The target is a type II toxin-antitoxin system RelE/ParE family toxin from Pseudomonadota.

Target sequence: MSTVFSIQFTRRSLDDIQRIKQHIGEENPAAASRVAIQIVATCDRLEYLPERGRPGITPGTRELVSCWPYVIVYRITGSTVEILNIWHSSQDR

Starting minibinder sequence: NSPAKAQTLRLYLEFFGVENKEEFVRFVMRTDDAEEIRRRIVEIAAELPEEVRRDFLRYMFAFAERRERRRRAQ

The predicted pose of the binder on its target:
């Protein structure tokens, strides 16, 4: 029996998604929306088997890299998956 | 898990540019019939620009399917 996890976005992660959307949207608004939606959908799928992400740099965090070039950083606490931040793999941040 | 699903649904609707987001969120949260939810998704899609309509249907039908699977597993 699989445990269903509750997905919650932190303020930081929401700001990151908006920043990504705004950056792409300067040149391609339709692509910006698609990327933002794809990131949300990828996070939503963590409600099942959230431990499939690789260990993050910070102890206690995990990373999903399946939404290339975006890396989703999250943490599992009880039955909650908290989306901490999202960054672009080609940026040095 | 109902408040977390509402947040995710709001994000989808926001990024697709759907009007009356909260009305649809409340509808989904109180509706048990998956076919009724899918019918409403189709109605919303018809109001969206053509270039996002196919993606909207794909993501929203997947959302509805996952919701139905969770309900049946309980």
């Amino acid at each position: 029996m699989s445990t269903v996890f509750s997905i919650q976005f932190t303020r930081r992660s929401l700001d990151d998604i908006q920043r990504i959307k705004q950056h792409i949207g300067e040149e391609n608004p339709a692509a910006a929306s698609r990327v933002a939606i794809q990131i949300v959908a990828t996070c939503d799928r963590l409600e099942y088997l959230p431990e499939r992400g690789r260990p993050g740099i910070t102890p206690g965090t995990r990373e999903l890299v399946s939404c290339w070039p975006y890396v989703i950083v999250y943490r599992i606490t009880g039955s909650t998956v908290e989306i901490l931040n999202i960054w672009h793999s080609s940026q040095d941040r | 898990n109902s408040p977390a699903k509402a947040q995710t649904l709001r994000l989808y609707l926001e990024f697709f540019g759907v009007e009356n987001k909260e009305e649809f969120v409340r509808f989904v949260m109180r509706t048990d019939d998956a076919e009724e939810i899918r019918r409403r998704i189709v109605e919303i899609a018809a109001e969206l620009p053509e270039e996002v309509r196919r993606d909207f249907l794909r993501y929203m039908f997947a959302f509805a399917e996952r919701r139905e699977r969770r309900r049946r597993a309980q």

All structures and binding outcomes here are computational predictions, and none was measured in an experiment.

## Design 1: Phe15

Problem: With the starting binder as the template, what happens when phenylalanine 15, in helix 1, is swapped to leucine?

Solution: The design outperforms the template in silico and replaces it. Phe15 lay against the target's Ile17, Lys21, Ala36, Ile37 and Val40, with a backbone hydrogen bond to Ser33. Leu15 keeps only Lys21, Ala36 and Ile37. Elsewhere, the binder's Tyr12 trades contact with target Ala41 for a hydrogen bond to Asp44, and its Asp55 loses a salt bridge to target Arg34. Leucine may fit this largely hydrophobic patch more comfortably than a rigid ring, despite touching less of it.

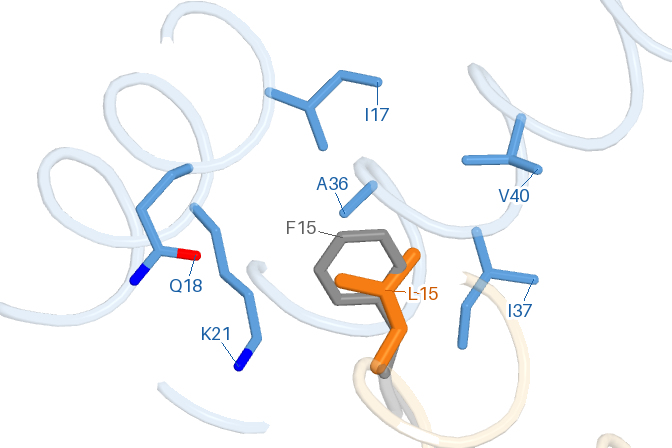
Phenylalanine 15 (old side chain, gray) to leucine (new, orange), with target Ile17, Gln18, Lys21, Ala36, Ile37 and Val40 in blue. Throughout, dashed lines are the polar contacts of just the one model drawn; some don't hold up in repeat predictions, and the text doesn't count them.

## Design 2: Met60

Problem: What does swapping methionine 60 to leucine do in helix 4?

Solution: In silico, the design roughly matches the template, which stays. Neither side chain makes lasting contact with the target, so exchanging one hydrophobic residue for another probably leaves the interface undisturbed.

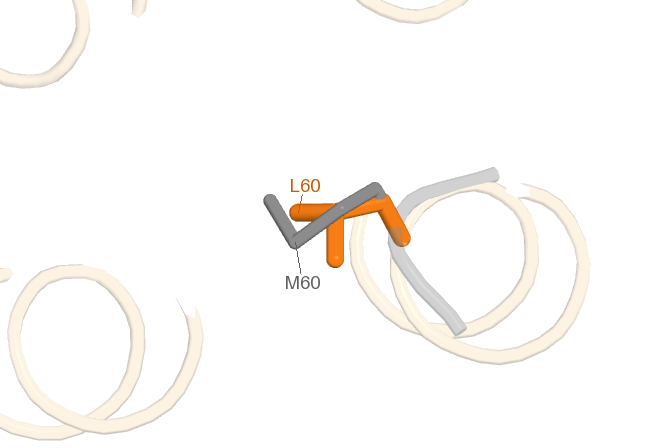
Methionine 60 to leucine, with no target residue near enough to draw.

## Design 3: Leu11

Problem: How does the binder fare with a swap of leucine 11 to glycine in helix 1?

Solution: It underperforms in silico by a wide margin, and the template keeps its leucine. Leu11 nestles among the target's Phe9, Leu14 and Val40, a hydrophobic cluster spanning a strand and helices. With glycine, the binder cannot be placed reliably on the target. Removing the side chain probably leaves a cavity, and glycine's flexibility may also loosen the helix.

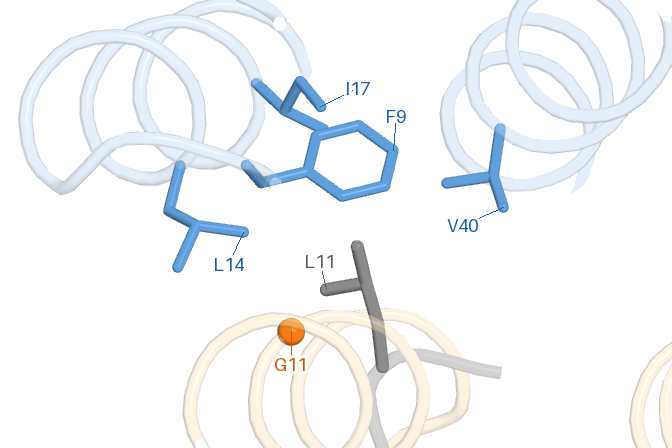
Leucine 11 to glycine, with target Phe9, Leu14, Ile17 and Val40.

## Design 4: Asp55

Problem: What follows from swapping aspartate 55 to threonine in helix 4?

Solution: This design greatly underperforms in silico and is set aside. In the template, Asp55 only grazes the target's Arg34, yet the threonine variant has no trustworthy bound position. Such a faint contact hardly explains so large a change, though losing a negative charge near the arginine may contribute.

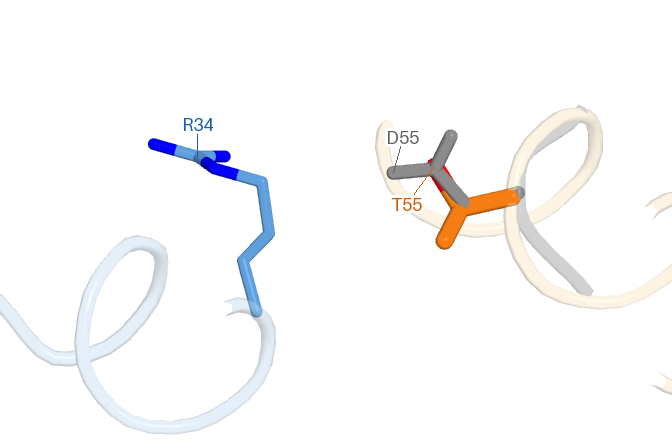
Aspartate 55 to threonine, overlaid on the earlier design's pose, with target Arg34.

## Design 5: Tyr12

Problem: What is the effect of swapping tyrosine 12 to glutamine in helix 1?

Solution: The swap heavily underperforms in silico, so the template is unchanged. Tyr12 rests against the target's Ile37 and Val40 and hydrogen-bonds to Asp44. With glutamine, the modelled binding arrangement becomes uncertain. Glutamine can form hydrogen bonds too, but its polar amide is probably a poor partner for those two hydrophobic residues.

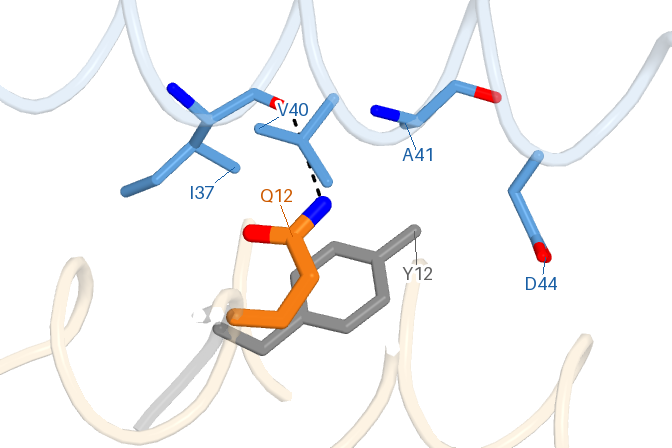
Tyrosine 12 to glutamine, with target Ile37, Val40, Ala41 and Asp44.

## Design 6: Tyr12

Problem: And if the swap is tyrosine 12 to valine?

Solution: Valine outperforms tyrosine in silico, and this design becomes the template. Val12 keeps contact with the target's Ile37 but gives up Val40 and the hydrogen bond to Asp44. Around it, the binder's Thr8 meets target Phe9, Leu15 shifts from target Ile37 to Ile17, and a salt bridge to target Glu47 forms at Lys5 while one is lost at Arg66. Taken with the glutamine result, this suggests that hydrophobic contact with Ile37 matters more here than hydrogen bonding.

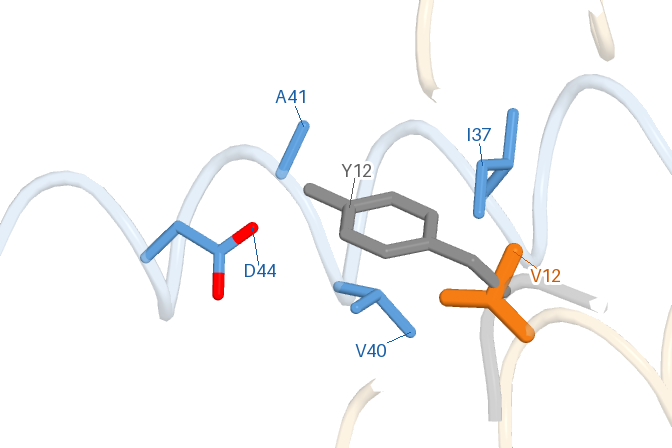
Tyrosine 12 to valine, with target Ile37, Val40, Ala41 and Asp44.

## Design 7: Tyr59

Problem: How does swapping tyrosine 59 to isoleucine in helix 4 turn out?

Solution: The design underperforms severely in silico and is dropped. Tyr59 stretches across the target's Ile37, Val40, Ala41 and Asp44, and hydrogen-bonds to that aspartate. The isoleucine variant yields no dependable model of the complex. Isoleucine is hydrophobic but shorter and has no hydroxyl, so it likely cannot both cover this stretch of helix and reach Asp44.

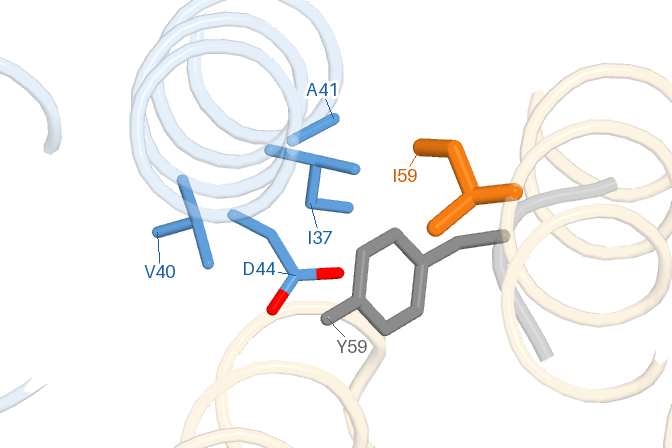
Tyrosine 59 to isoleucine, with target Ile37, Val40, Ala41 and Asp44.

## Design 8: Phe16

Problem: What comes of swapping phenylalanine 16 to tyrosine in helix 1?

Solution: In silico, tyrosine underperforms by a long way, and Phe16 stays. Both rings lie against the target's Ser33 and Ile37, and the binder's Val52 even gains contact with target Ala30. The contacts do not explain the drop. One possibility is that the added hydroxyl is buried without a hydrogen-bonding partner.

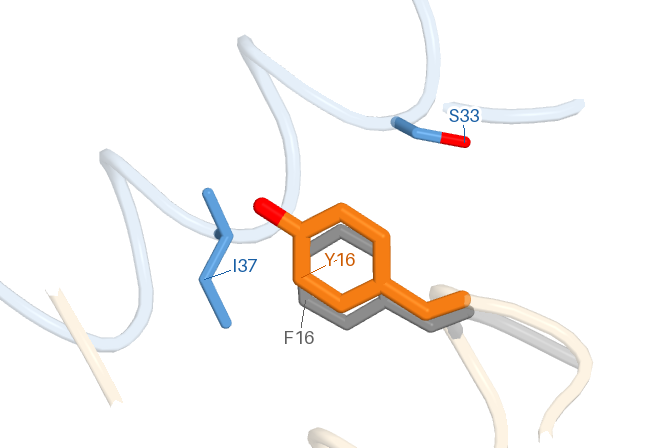
Phenylalanine 16 to tyrosine, with target Ser33 and Ile37.

## Design 9: Glu14

Problem: What happens with a swap of glutamate 14 to serine in helix 1?

Solution: The serine design outperforms the template in silico and takes its place. Glu14 only brushes the target's Gln18, and Ser14 does the same, so the contacts leave the gain unexplained. A small, neutral side chain may simply be easier to accommodate at this edge than a long, charged one.

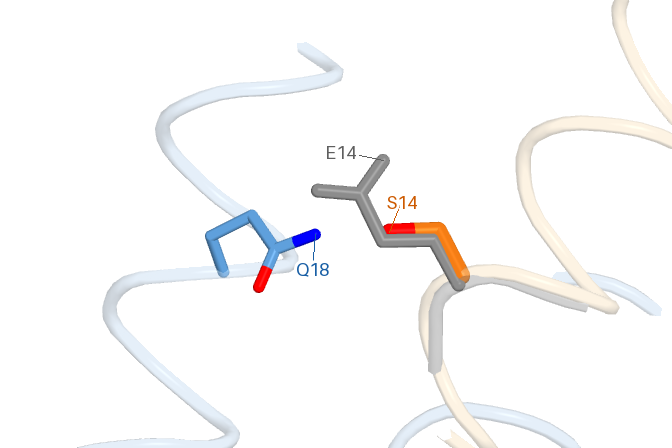
Glutamate 14 to serine, with target Gln18.

## Design 10: Lys21

Problem: How does the design respond when the binder's lysine 21, in helix 2, is swapped to isoleucine?

Solution: It underperforms in silico, and the lysine is retained. Neither residue holds a contact with the target. Elsewhere, the binder's Leu15 picks up target Ile37, while Asp55 stops resting against target Arg34. Any effect is probably indirect, perhaps because a branched hydrophobic residue alters how the binder's own helices sit.

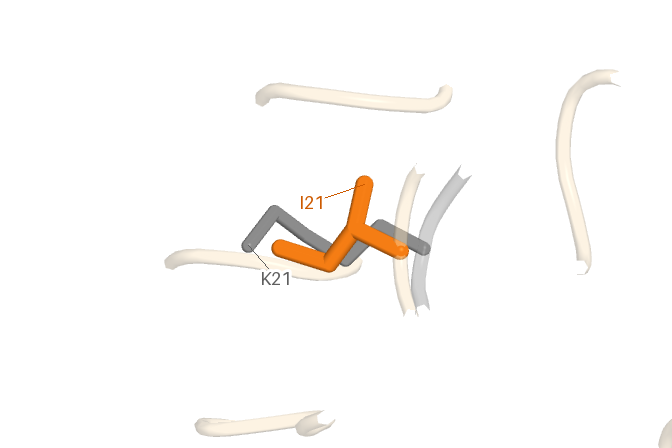
Binder lysine 21 to isoleucine, with no target residue within drawing range.

## Design 11: Glu68

Problem: What does a swap of glutamate 68 to aspartate change in helix 4?

Solution: The design performs on a par with the template in silico and is not adopted. Neither acid engages the target consistently. Keeping the charge while shortening the side chain appears to matter little at this position.

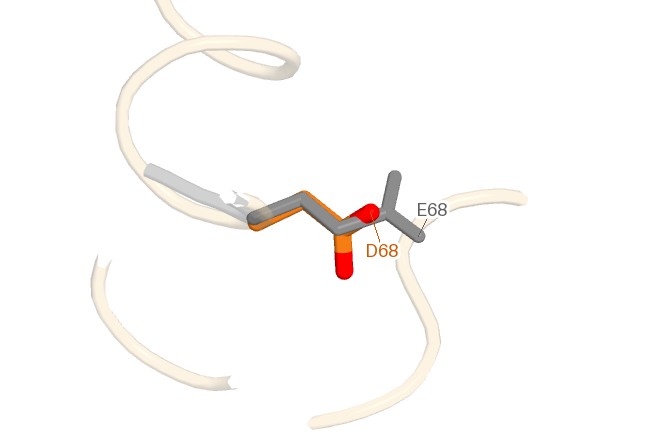
Glutamate 68 to aspartate, with no target residue close enough to show.

## Design 12: Glu51

Problem: What is the result of swapping glutamate 51 to leucine in helix 4?

Solution: Leucine neither outperforms nor underperforms glutamate appreciably in silico, so the template stands. Glu51 leans on the target's Ala30, whereas Leu51 only skims it. This contact seems peripheral, since both the charge and the close fit can go at little predicted cost.

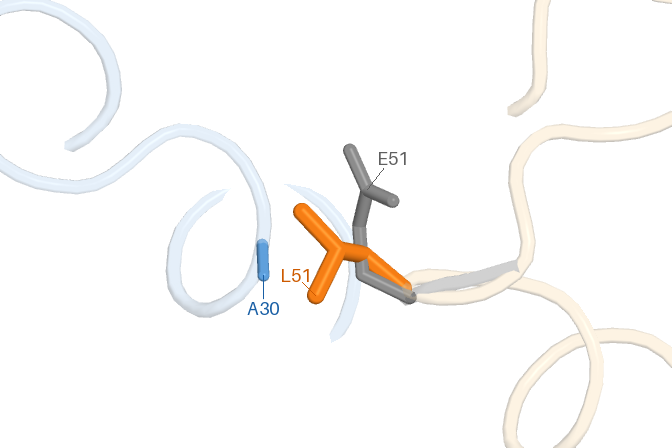
Glutamate 51 to leucine, with target Ala30.

## Design 13: Arg66

Problem: How does a swap of arginine 66 to histidine play out in helix 4?

Solution: The design underperforms sharply in silico and is discarded. Arg66 lies against the target's Asp44 and forms a salt bridge with it, while His66 makes no lasting target contact. The binder's Tyr59 also loses its packing against target Val40 and Asp44, although Leu15 gains Ile37. Histidine is shorter and mostly uncharged, so it probably cannot maintain the ion pair, which may also help seat Tyr59.

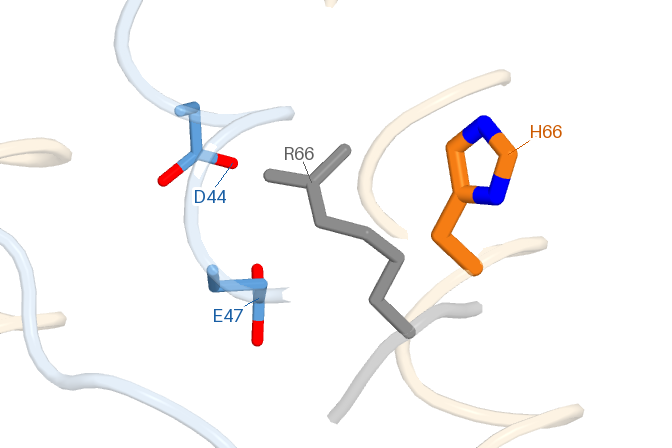
Arginine 66 to histidine, with target Asp44 and Glu47.

## Design 14: Val52

Problem: What happens in helix 4 when valine 52 is swapped to lysine?

Solution: Lysine underperforms markedly in silico, leaving the template as it is. Val52 lightly touches the target's Ala30 and Ser33, and Lys52 retains only the faint contact with Ser33. That small difference does not account for the result. A long, positive side chain may disturb the binder's own packing or be repelled by the target's nearby Arg34.

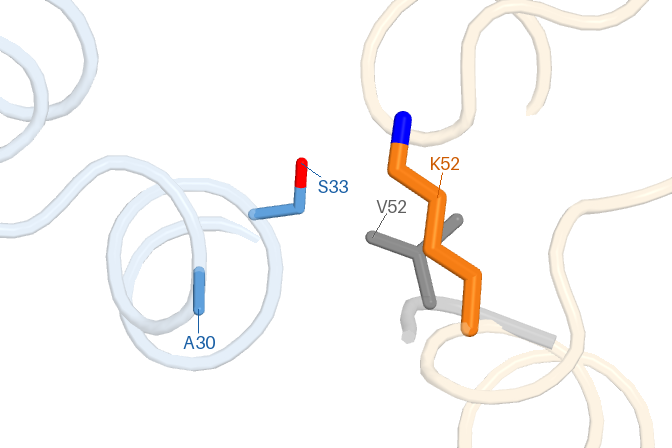
Valine 52 to lysine, with target Ala30 and Ser33.

## Design 15: Leu15

Problem: With Val12 and Ser14 now in the template, what does swapping leucine 15 to phenylalanine do?

Solution: The design strongly underperforms in silico, and Leu15 remains. Leucine contacts the target's Ile17, Lys21 and Ala36. Phenylalanine adds Ile37, Val40 and a backbone hydrogen bond to Ser33, but the binder's Leu11 loses its hold on target Phe9. The ring may crowd the site and nudge helix 1 out of its best position. As in Design 1, the residue with more contacts fares worse.

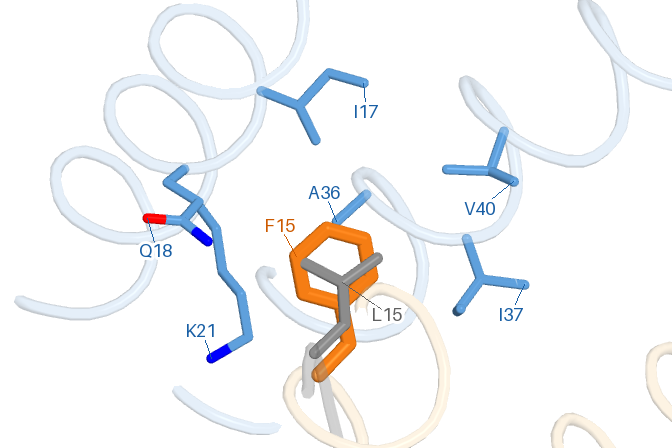
Leucine 15 to phenylalanine, with target Ile17, Gln18, Lys21, Ala36, Ile37 and Val40.

## Design 16: Lys5

Problem: What follows when lysine 5, early in helix 1, is swapped to asparagine?

Solution: In silico, the two versions come out about level, and the template keeps Lys5. The lysine's salt bridge to the target's Glu47 dwindles to a glancing contact, while the binder's Ala4 settles against target Ser6. This bridge appears dispensable, perhaps because the binder's Arg70 also pairs with Glu47 or because the new contact compensates.

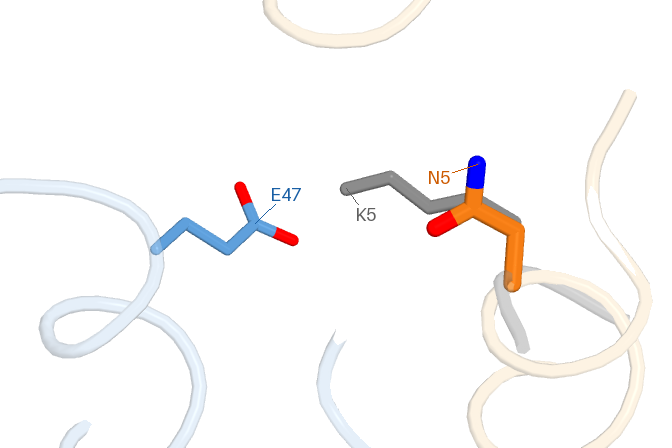
Lysine 5 to asparagine, with target Glu47.

## Design 17: Val12

Problem: How does the binder do with a swap of valine 12 to alanine?

Solution: It underperforms in silico by a large margin, so valine stays. Val12 sits against the target's Ile37, which Ala12 scarcely reaches. The binder's Leu15 gains contact with Ile37 and a backbone hydrogen bond to target Ser33, apparently without making up the loss. Position 12 seems to need a compact hydrophobic group, with alanine too small, glutamine too polar and tyrosine bulkier than is ideal.

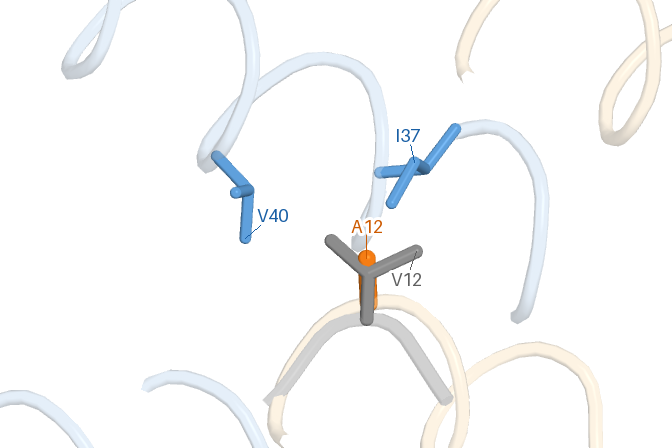
Valine 12 to alanine, with target Ile37 and Val40.

## Design 18: Asp55

Problem: What is the effect of swapping aspartate 55 to glutamate?

Solution: Glutamate underperforms aspartate in silico and is not carried forward. In the current template, Asp55 both rests against the target's Arg34 and forms a salt bridge with it. Glu55 still touches the arginine but loses the bridge, probably because the extra length misplaces its carboxylate. Together with threonine's larger drop on an earlier template, this suggests that charge and reach both matter.

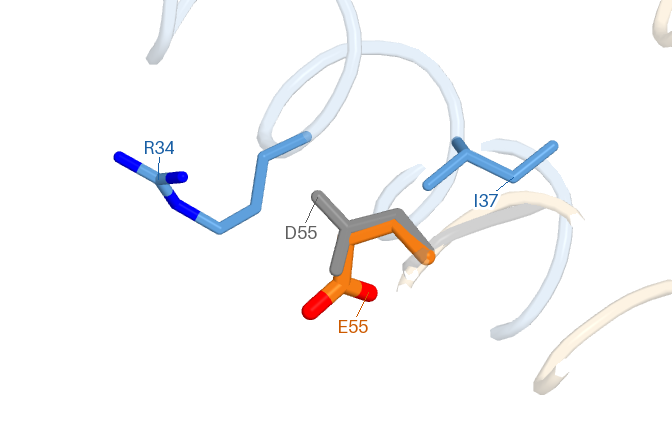
Aspartate 55 to glutamate, with target Arg34 and Ile37.

## Design 19: Ala4

Problem: What comes of swapping alanine 4 to glutamate in helix 1?

Solution: The design underperforms badly in silico, and the template is kept. Ala4 just skirts the target's strand at Ser6, Ile7 and Gln8, whereas Glu4 presses against all three. The closer contact may amount to crowding, with a carboxylate partly shielded from water and no positive partner to offset it.

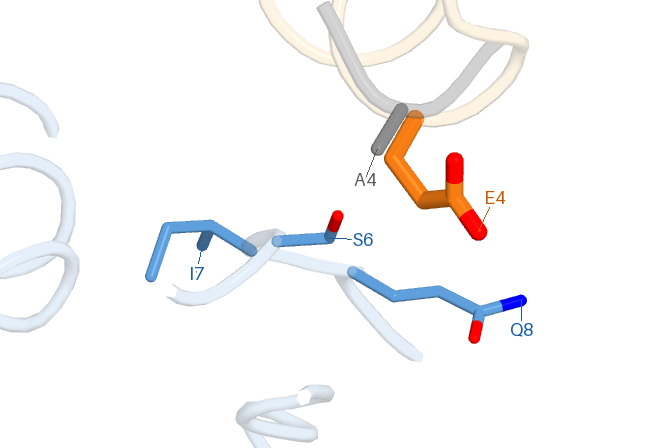
Alanine 4 to glutamate, with target Ser6, Ile7 and Gln8.

## The resulting binder

The best design overall is Design 9, which combines phenylalanine 15 to leucine, tyrosine 12 to valine and glutamate 14 to serine. It far outperforms the starting binder in silico, and its interface is predicted with confidence.

Final sequence: NSPAKAQTLRLVLSLFGVENKEEFVRFVMRTDDAEEIRRRIVEIAAELPEEVRRDFLRYMFAFAERRERRRRAQ

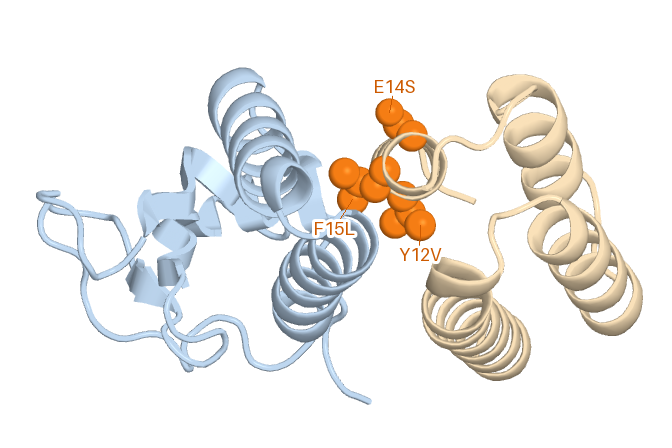
The whole final complex, with the target pale blue, the binder pale orange and the side chains that differ from the start as orange spheres.

## What the target wants

The predictions favor a closely fitted hydrophobic face on binder helix 1. Leu11 fills the space among the target's Phe9, Leu14 and Val40, Val12 meets Ile37, and Leu15 lies against Ile17, Lys21 and Ala36. Phe16 supplies a nonpolar ring beside target Ser33 and Ile37. The binder's Gln7 also hydrogen-bonds to the backbone of target Phe9, though it was never varied.

On helix 4, they favor Tyr59 spanning the target's Ile37, Val40 and Ala41 and hydrogen-bonding to Asp44, the long, positive Arg66 paired with that same aspartate, and the short, negative Asp55 facing target Arg34. The binder's Arg70, also never varied, reaches target Val4 and Glu47. At the edges, small residues are preferred, with alanine at binder position 4, serine at 14 and valine at 52. Positions 5, 51, 60 and 68 tolerate the one swap tried at each.

The predictions argue against emptying binder positions 11 or 12, adding a polar group in place of hydrophobic surface at 12 or 16, placing a ring at 15, replacing Tyr59 or Arg66 with shorter residues, or changing Asp55 to threonine or glutamate. They also disfavor long, charged side chains at 4 and 52, and isoleucine at 21. On this target, they favor the right size and chemistry at each position over simply making more contacts.